Fitting an antibody to a DUF1828 domain

A tryptophan on a loop is the landmark of this site on a DUF1828 domain-containing protein from Companilactobacillus. Around it lie leucines, two lysines and a strand near the start of the chain. The binder is an antibody Fv, changed step by step, with each variant compared against the best so far, the working design. Every structure here is predicted, and every verdict on binding is computed from those structures rather than measured.

Target sequence: MSIYNLEKYGLNSFKVSTNAVDEINDGLIFYISKDWSKITDDGYMFNELELMSKKLSVKKRIELCRIFSHFYFCDFDEKTEEIYKKLSPELNLDDVVMSMIQTCTAISTIINYERIGKSND

Starting design: VH: QVQLLESGGKLVKPGGSLRLSCAASGFTFSDSEMIWIRQAPGKGLEWISYIPPDGGATIYADSLMGRFTISRDNAKNSLYLQMNSLRTEDTAVYYCAREELVELGGGDGAYVYDHWGQGTLVTVSS VL: DIVMTQSPLSLPVTPGEPASISCRSSQSLLDNGGKINLEWYLQKPGQSPQLLIYLASNRFSGVPDRFSGSGSGTDFTLKISRVEAEDAGVYYCMQDKQFPLTFGGGTKVEIK

Co-folded model of the target and the binder:
């Protein structure tokens, strides 16, 4: 619990506020549904890829989100454009939040790397 | 009528283990979030753990240091607290409580902890 | 963690007189839906806590109208307009905006 705050958010969710930041130094925020079925970025990183890497096709953005989600034990939902992880009784919430942070920061790093590369061109 | 009845509290020695139960009736237990709260003799209230309706990710107070496990069996309308490596400071009355949706009018609502059980006393002493 | 501070710790009251209990939170209890995540509980002698007031100002079902709650942000008050003998006990405020859930230290109301 010390690496994030968990608070009520509306009627049907909790907000997870982390100390981790994305490629523009905004804090990473996740949401947990009230039924505790999953934790999600609510499509934030997929949208960041679209805004920051307009040369990337939709297919390439999907591929990046899938690859990094899988690598850090999360999933990517193509319909909702969410990076998420299913919750279950055997999972420690701290570890789940860390997996979400690792996925999102890896994608932020790719975005930043492309920016540096373009700057040198 | 909503009822929550804790059981299993008794005298145990330090380092021992104990499992508490909370039997629920009068509501759809499988739809409700549940918590455990404790109260040391003559002291205030301390929240100790939370469990979602389907038993998803559980949450614990840091003071427990990983020694307690909350669980539920929705088929039996029962909530459990497994307590290990018990210490004298764990001596308390243990309560379960449910979270329930209350209406605010105009189609608005909020979730609150509206019912507590009667409590079960755990004494940890040599 | 949100720290909840109650005052006074003890409140002797003559029957029929008003009583006022203060609760202060170290952080705002207002959520993004405009709700104030503060509850008041009464623990009568030998009993478990029972809900009196939810969301700072709403009386729970069956709670007499002599109980009222008010406040916003970080400062909250529970008032009893005319204290009765059955109101004796320890009053707790609690926040359920964020984990961990936290309680005030309690205010013991005694009938003189």
């Amino acid at each position: 619990m010390s690496i994030y705050n968990l608070e009520k958010y509306g009627l049907n969710s909790f907000k997870v506020s982390t100390n981790a930041v994305d490629e523009i130094n905004d804090g990473l925020i996740f949401y947990i549904s009230k039924d505790w079925s999953k934790i999600t970025d609510d499509g934030y990183m997929f949208n960041e890829l679209e805004l920051m890497s307009k040369k990337l096709s939709v297919k390439k953005r999907i591929e990046l989100c899938r690859i990094f989600s899988h690598f850090y034990f999360c999933d990517f939902d193509e319909k909702t454009e969410e990076i998420y992880k299913k919750l279950s009784p055997e999972l420690n919430l701290d570890d789940v939040v860390m997996s979400m942070i690792q996925t999102c920061t890896a994608i932020s790093t790719i975005i930043n790397y492309e920016r540096i590369g373009k700057s040198n061109d | 009528q909503v009822q929550l009845l804790e059981s299993g509290g008794k005298l145990v020695k330090p380092g021992g283990s104990l499992r508490l139960s909370c039997a629920a009736s009068g509501f759809t237990f499988s739809d409700s979030e549940m918590i455990w709260i404790r109260q040391a003799p003559g002291k205030g209230l301390e929240w100790i753990s939370y469990i979602p309706p389907d038993g998803g990710a559980t949450i614990y107070a840091d003071s427990l240091m990983g020694r307690f496990t909350i669980s539920r069996d929705n088929a039996k309308n029962s909530l459990y607290l497994q307590m290990n490596s018990l210490r004298t400071e764990d001596t308390a009355v243990y309560y379960c409580a449910r979270e329930e949706l209350v209406e605010l009018g105009g189609g608005d609502g909020a979730y609150v902890y509206d019912h507590w059980g009667q409590g079960t006393l755990v004494t940890v002493s040599s | 963690d949100i720290v909840m501070t109650q005052s006074p710790l003890s409140l002797p009251v003559t029957p029929g007189e008003p009583a006022s209990i203060s609760c202060r939170s170290s952080q705002s209890l207002l959520d993004n839906g405009g709700k104030i995540n503060l509850e008041w509980y009464l623990q009568k002698p030998g009993q478990s806590p029972q809900l009196l007031i939810y969301l700072a100002s709403n009386r729970f079902s069956g709670v007499p109208d002599r109980f009222s709650g008010s406040g916003s942000g970080t400062d909250f008050t529970l008032k009893i307009s005319r204290v009765e003998a059955e109101d004796a006990g320890v009053y707790y405020c609690m926040q359920d905006k964020q984990f961990p859930l936290t309680f005030g230290g309690g205010t013991k109301v005694e009938i003189k």

Binder residues carry H: for the heavy chain or L: for the light, and unprefixed residues are the target's. Numbering runs sequentially along each chain, without an antibody scheme.

At the start, H:Y50, H:P52, H:A57 and H:I59 gather around the tryptophan, W36. H:E33 and H:E99 form salt bridges with K34, while H:Y111 rests against K34 and L11. The light chain follows the stretch from L6 to G10, with L:D96 pairing with K8.

1. What does H:G56A do to predicted binding? It improves it. The glycine in CDR-H2 only brushes W36, S88 and P89, whereas alanine packs against L87 and S88. Its methyl group probably fills a little spare room beside this target loop. Elsewhere, L:Q98 gains a hydrogen bond to N5. The alanine joins the working design.

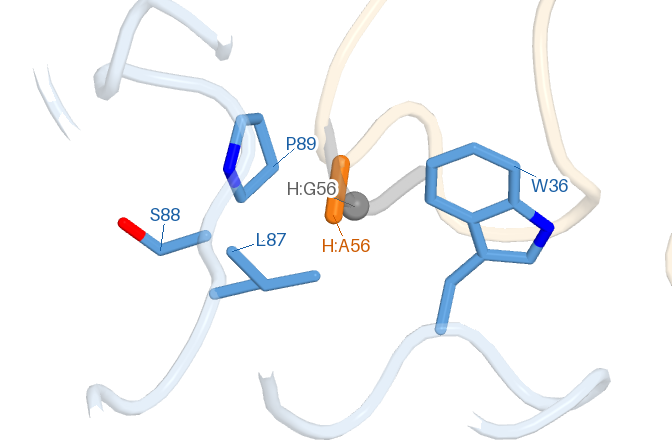
H:G56A beside W36, L87, S88 and P89, with the old side chain in gray, the new in orange and target residues in blue. Here and below, any dashes link polar atoms that lie close in one sampled model; the description keeps to bonds found in a majority of the models.

2. Does L:Q98P give better predicted affinity than the working design has? No, poorer. This CDR-L3 glutamine hydrogen-bonds to N5 and lies against E7, but proline merely grazes L6 and E7. The bond from L:N32 to the G10 backbone also disappears. Proline has little reach and restricts the backbone, either of which could spoil the fit along the strand. Glutamine stays.

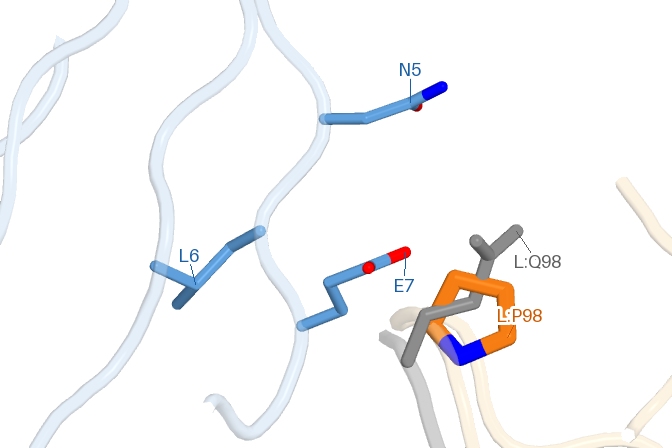
L:Q98P with target residues N5, L6 and E7.

3. Does H:P52L hurt predicted binding? Yes, badly. The CDR-H2 proline packs against W36, and with leucine the complex can no longer be modelled reliably, so there are no new contacts to read. Leucine is hydrophobic too, which suggests that proline's compact ring or its hold on the loop's shape is what matters. The change is dropped.

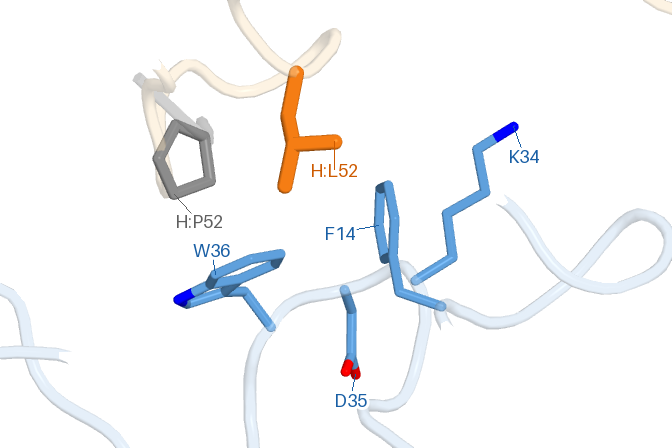
H:P52L with target residues F14, K34, D35 and W36.

4. Is it true that the H:Y50F variant and the working design are predicted to bind about equally? It is. Removing the hydroxyl from this CDR-H2 tyrosine costs its hydrogen bond to W36, but the ring still packs there. The bond between L:Q98 and N5 goes too. Neither bond appears essential, and with nothing gained, tyrosine remains.

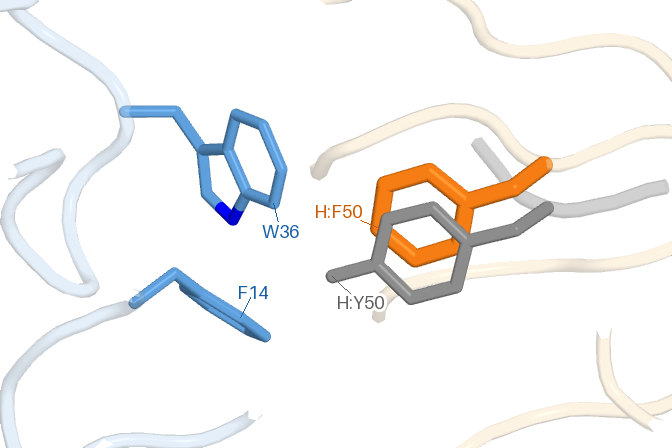
H:Y50F with target residues F14 and W36.

5. Does the L:F99I variant gain or lose predicted affinity? Neither, as affinity is roughly conserved. Phenylalanine in CDR-L3 packs against L6 and F14 and shares a backbone hydrogen bond with L6. The isoleucine variant adopts a different pose, in which it lies against K8 and pairs its backbone with Y9. The tie therefore doesn't show that isoleucine can fill the same spot. Phenylalanine is kept.

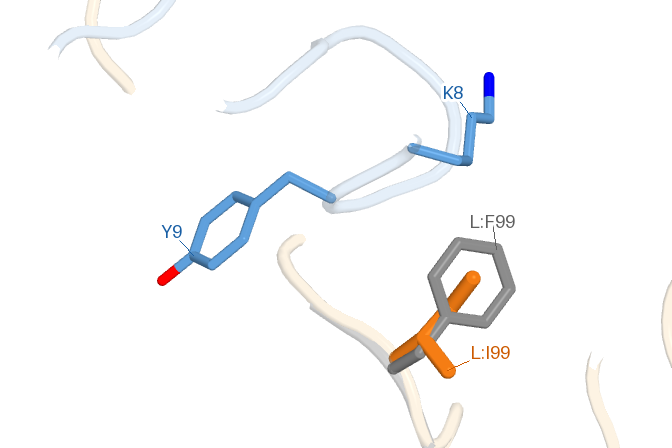
L:F99I with target residues K8 and Y9, the old binder laid onto the new pose.

6. How does L:Q98R affect predicted binding? It leaves it about the same. Arginine gives up glutamine's hydrogen bond to N5, but packs against N5 and E7 and forms a salt bridge with E7. The exchange may simply be an even one. Unlike proline, both residues have long, flexible side chains that can lie along the strand. The working design keeps glutamine.

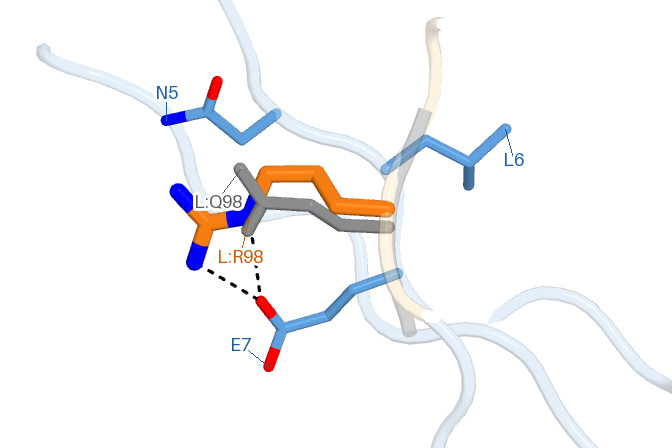
L:Q98R with target residues N5, L6 and E7.

7. Does L:D31K/G33D raise predicted affinity above the working design's? Yes, it does. Neither of the original CDR-L1 residues touches the target consistently. Now L:K31 packs against K8, presumably through the hydrocarbon parts of these like-charged side chains, and L:D33 rests on G10. H:E99 also gains a salt bridge with K8. Three hydrogen bonds are lost: H:Y50 to W36, H:Y111 to K8 through the backbone, and L:Q98 to N5. The new contacts seem to outweigh them, though the credit can't be divided between the changes. Both are carried forward.

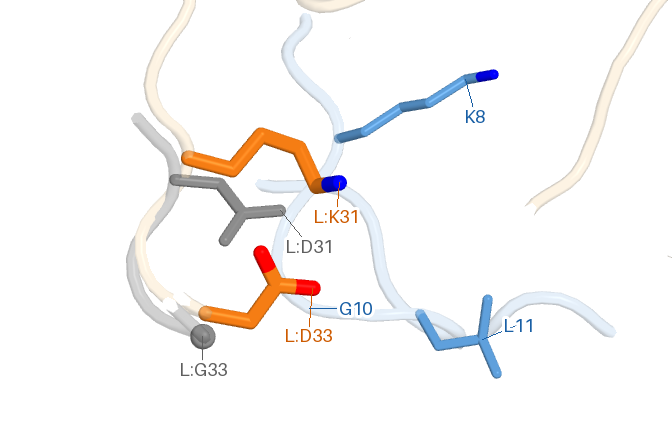
L:D31K/G33D with target residues K8, G10 and L11.

8. Does the combination H:P52I/L:N32V hurt predicted binding? Yes, severely. Isoleucine still packs against W36, and valine in CDR-L1 keeps asparagine's contact with Y9, but it cannot make the side-chain hydrogen bond to the G10 backbone. H:Y50 shifts from W36 to F14, and H:A56 loses L87 and S88. New contacts with K8, from H:Y113 and L:F99, evidently don't compensate. A disturbed CDR-H2 would fit the earlier leucine result, but either change could be responsible. Neither is kept.

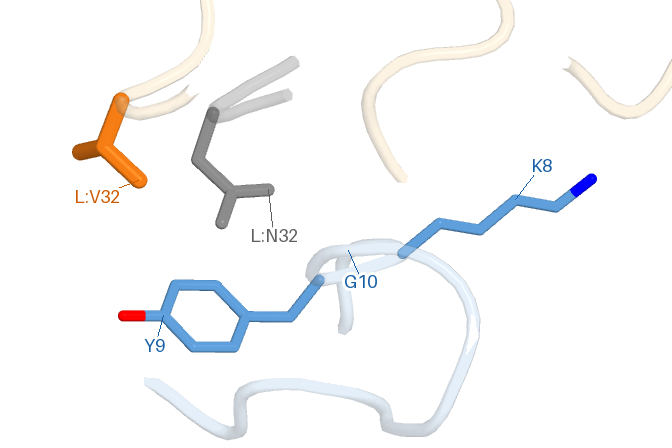
L:N32V with target residues K8, Y9 and G10.

9. True or false: the L:N37D variant and the working design are expected to bind about equally? True. Asparagine at this CDR-L1 position makes only glancing contact with K8, and aspartate does no more. A negative charge near a lysine could help in principle, but no salt bridge forms. H:Y50 recovers its hydrogen bond to W36 without evident benefit. Asparagine stays.

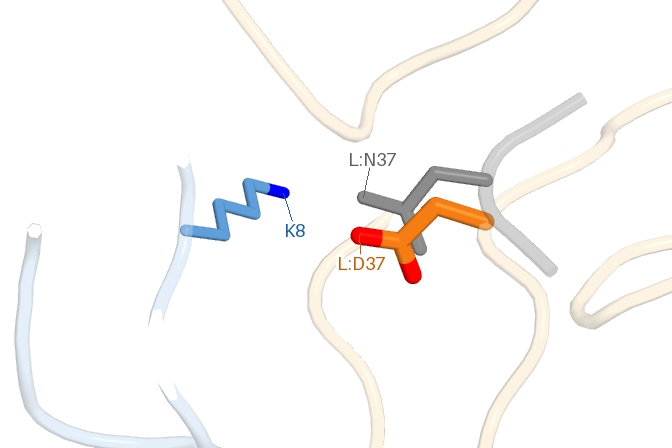
L:N37D with target residue K8.

10. Is predicted affinity gained or lost with L:D96Y? It is lost, by a wide margin. The CDR-L3 aspartate forms a salt bridge with K8, and the tyrosine variant yields no trustworthy arrangement of the complex. Tyrosine removes the charge and adds a large ring where the lysine meets the binder, and either could be the cause. Aspartate is retained.

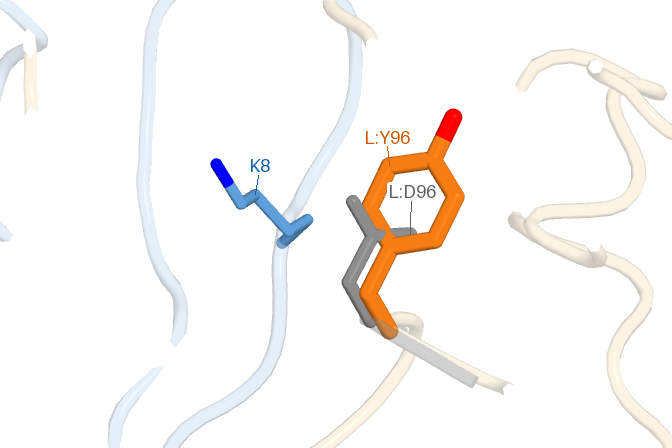
L:D96Y with target residue K8.

11. What becomes of predicted binding with H:A57D/Y111Q? It is greatly impaired. H:A57 in CDR-H2 sits against W36, L87 and L93, while H:Y111 in CDR-H3 covers L11 and K34. The variant finds no convincing placement on the target. One change puts a charge among hydrophobic residues and the other removes a broad aromatic surface, so both are plausible culprits. Both are discarded.

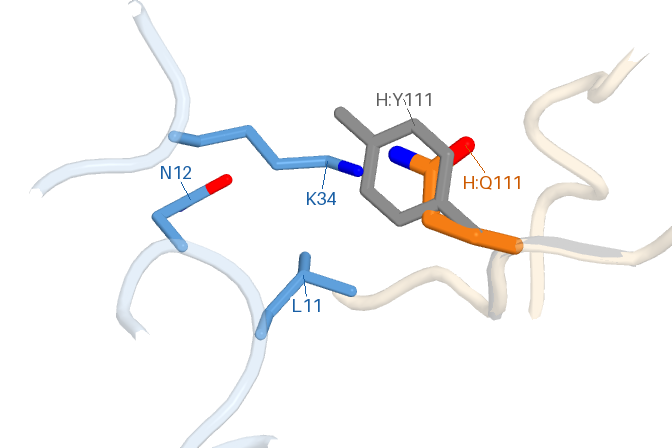
H:Y111Q with target residues L11, N12 and K34, the variant laid onto the earlier design's pose.

12. Does H:E33D/D54N give better predicted affinity than the working design has? Yes, far better. The shorter acid in CDR-H1 preserves the salt bridge with K34. In CDR-H2, H:D54 hardly reaches P89, whereas H:N54 hydrogen-bonds to the backbone of D35 and W36. Asparagine can donate hydrogen bonds where aspartate cannot, and it removes a negative charge near D35. H:Y50 regains its bond to W36, although H:A57 loses L93 and H:I59 loses L6. The backbone bonds are a tempting explanation, but the changes are only tested together. Both enter the working design.

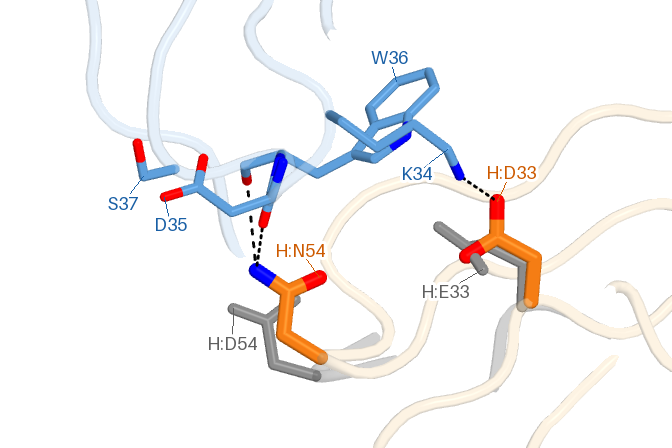
H:E33D/D54N with target residues K34, D35, W36 and S37.

13. Does L:F99S hurt predicted binding? Yes, greatly. Phenylalanine covers L6 and F14 and pairs its backbone with L6, while the serine variant has no dependable modelled pose. Serine could in principle make the same backbone bond, so the missing side chain is the likelier problem. Together with the isoleucine tie, this suggests a need for hydrophobic bulk. Phenylalanine stays.

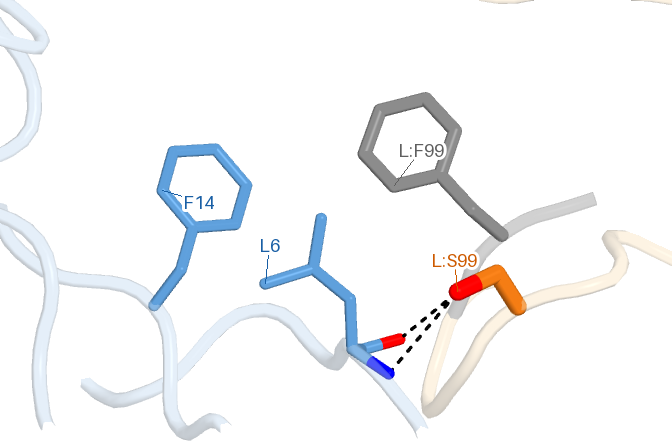
L:F99S with target residues L6 and F14.

14. Would it be true to say that the H:T58K variant and the working design have about equal predicted affinity? No, the variant is predicted to bind better. Threonine in CDR-H2 has no lasting contact with the target, and lysine only skims P89. So light a touch doesn't explain the gain. The lysine is kept.

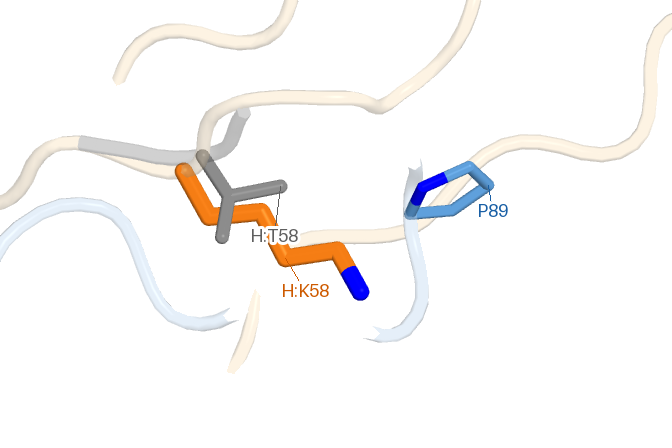
H:T58K with target residue P89.

The best design overall combines H:E33D/D54N/G56A/T58K with L:D31K/G33D. Its interface is modelled with confidence, and it is predicted to bind far better than the starting design.

Final design: VH: QVQLLESGGKLVKPGGSLRLSCAASGFTFSDSDMIWIRQAPGKGLEWISYIPPNGAAKIYADSLMGRFTISRDNAKNSLYLQMNSLRTEDTAVYYCAREELVELGGGDGAYVYDHWGQGTLVTVSS VL: DIVMTQSPLSLPVTPGEPASISCRSSQSLLKNDGKINLEWYLQKPGQSPQLLIYLASNRFSGVPDRFSGSGSGTDFTLKISRVEAEDAGVYYCMQDKQFPLTFGGGTKVEIK

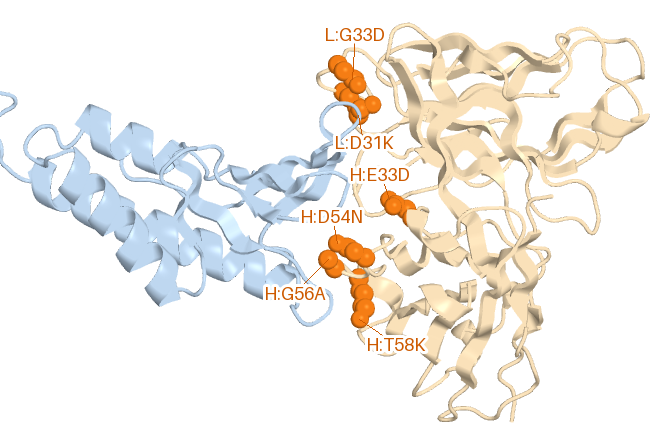
The whole final complex, with the target in pale blue, the binder in pale orange and side chains that differ from the start as orange spheres.

So what does this target want? Around W36, the predictions favor close nonpolar packing: an aromatic ring at H:50, proline at H:52, alanine at H:57 and isoleucine at H:59, with another alanine at H:56 against L87 and S88. Asparagine at H:54 reaches the backbone of D35 and W36, in a gain shared with aspartate at H:33. Lysine at H:58 is favored for reasons that remain unclear.

The two target lysines are met by acids, with H:D33 on K34, L:D96 on K8 and H:E99 on both, while H:Y111 and H:L101 cover L11. Along the strand and the loop that follows it, the models favor a large hydrophobic residue at L:99, a long polar one at L:98, backbone pairing from L:K97 to K8, and L:N32 flanked by the L:K31 and L:D33 pair.

The predictions argue against leucine at H:52, tyrosine at L:96, proline at L:98 and serine at L:99, and against the combinations H:P52I/L:N32V and H:A57D/Y111Q. They also suggest judging an added charge by the whole interface, since neither a new salt bridge to E7 nor an acid at the fringe of K8 improves computed binding.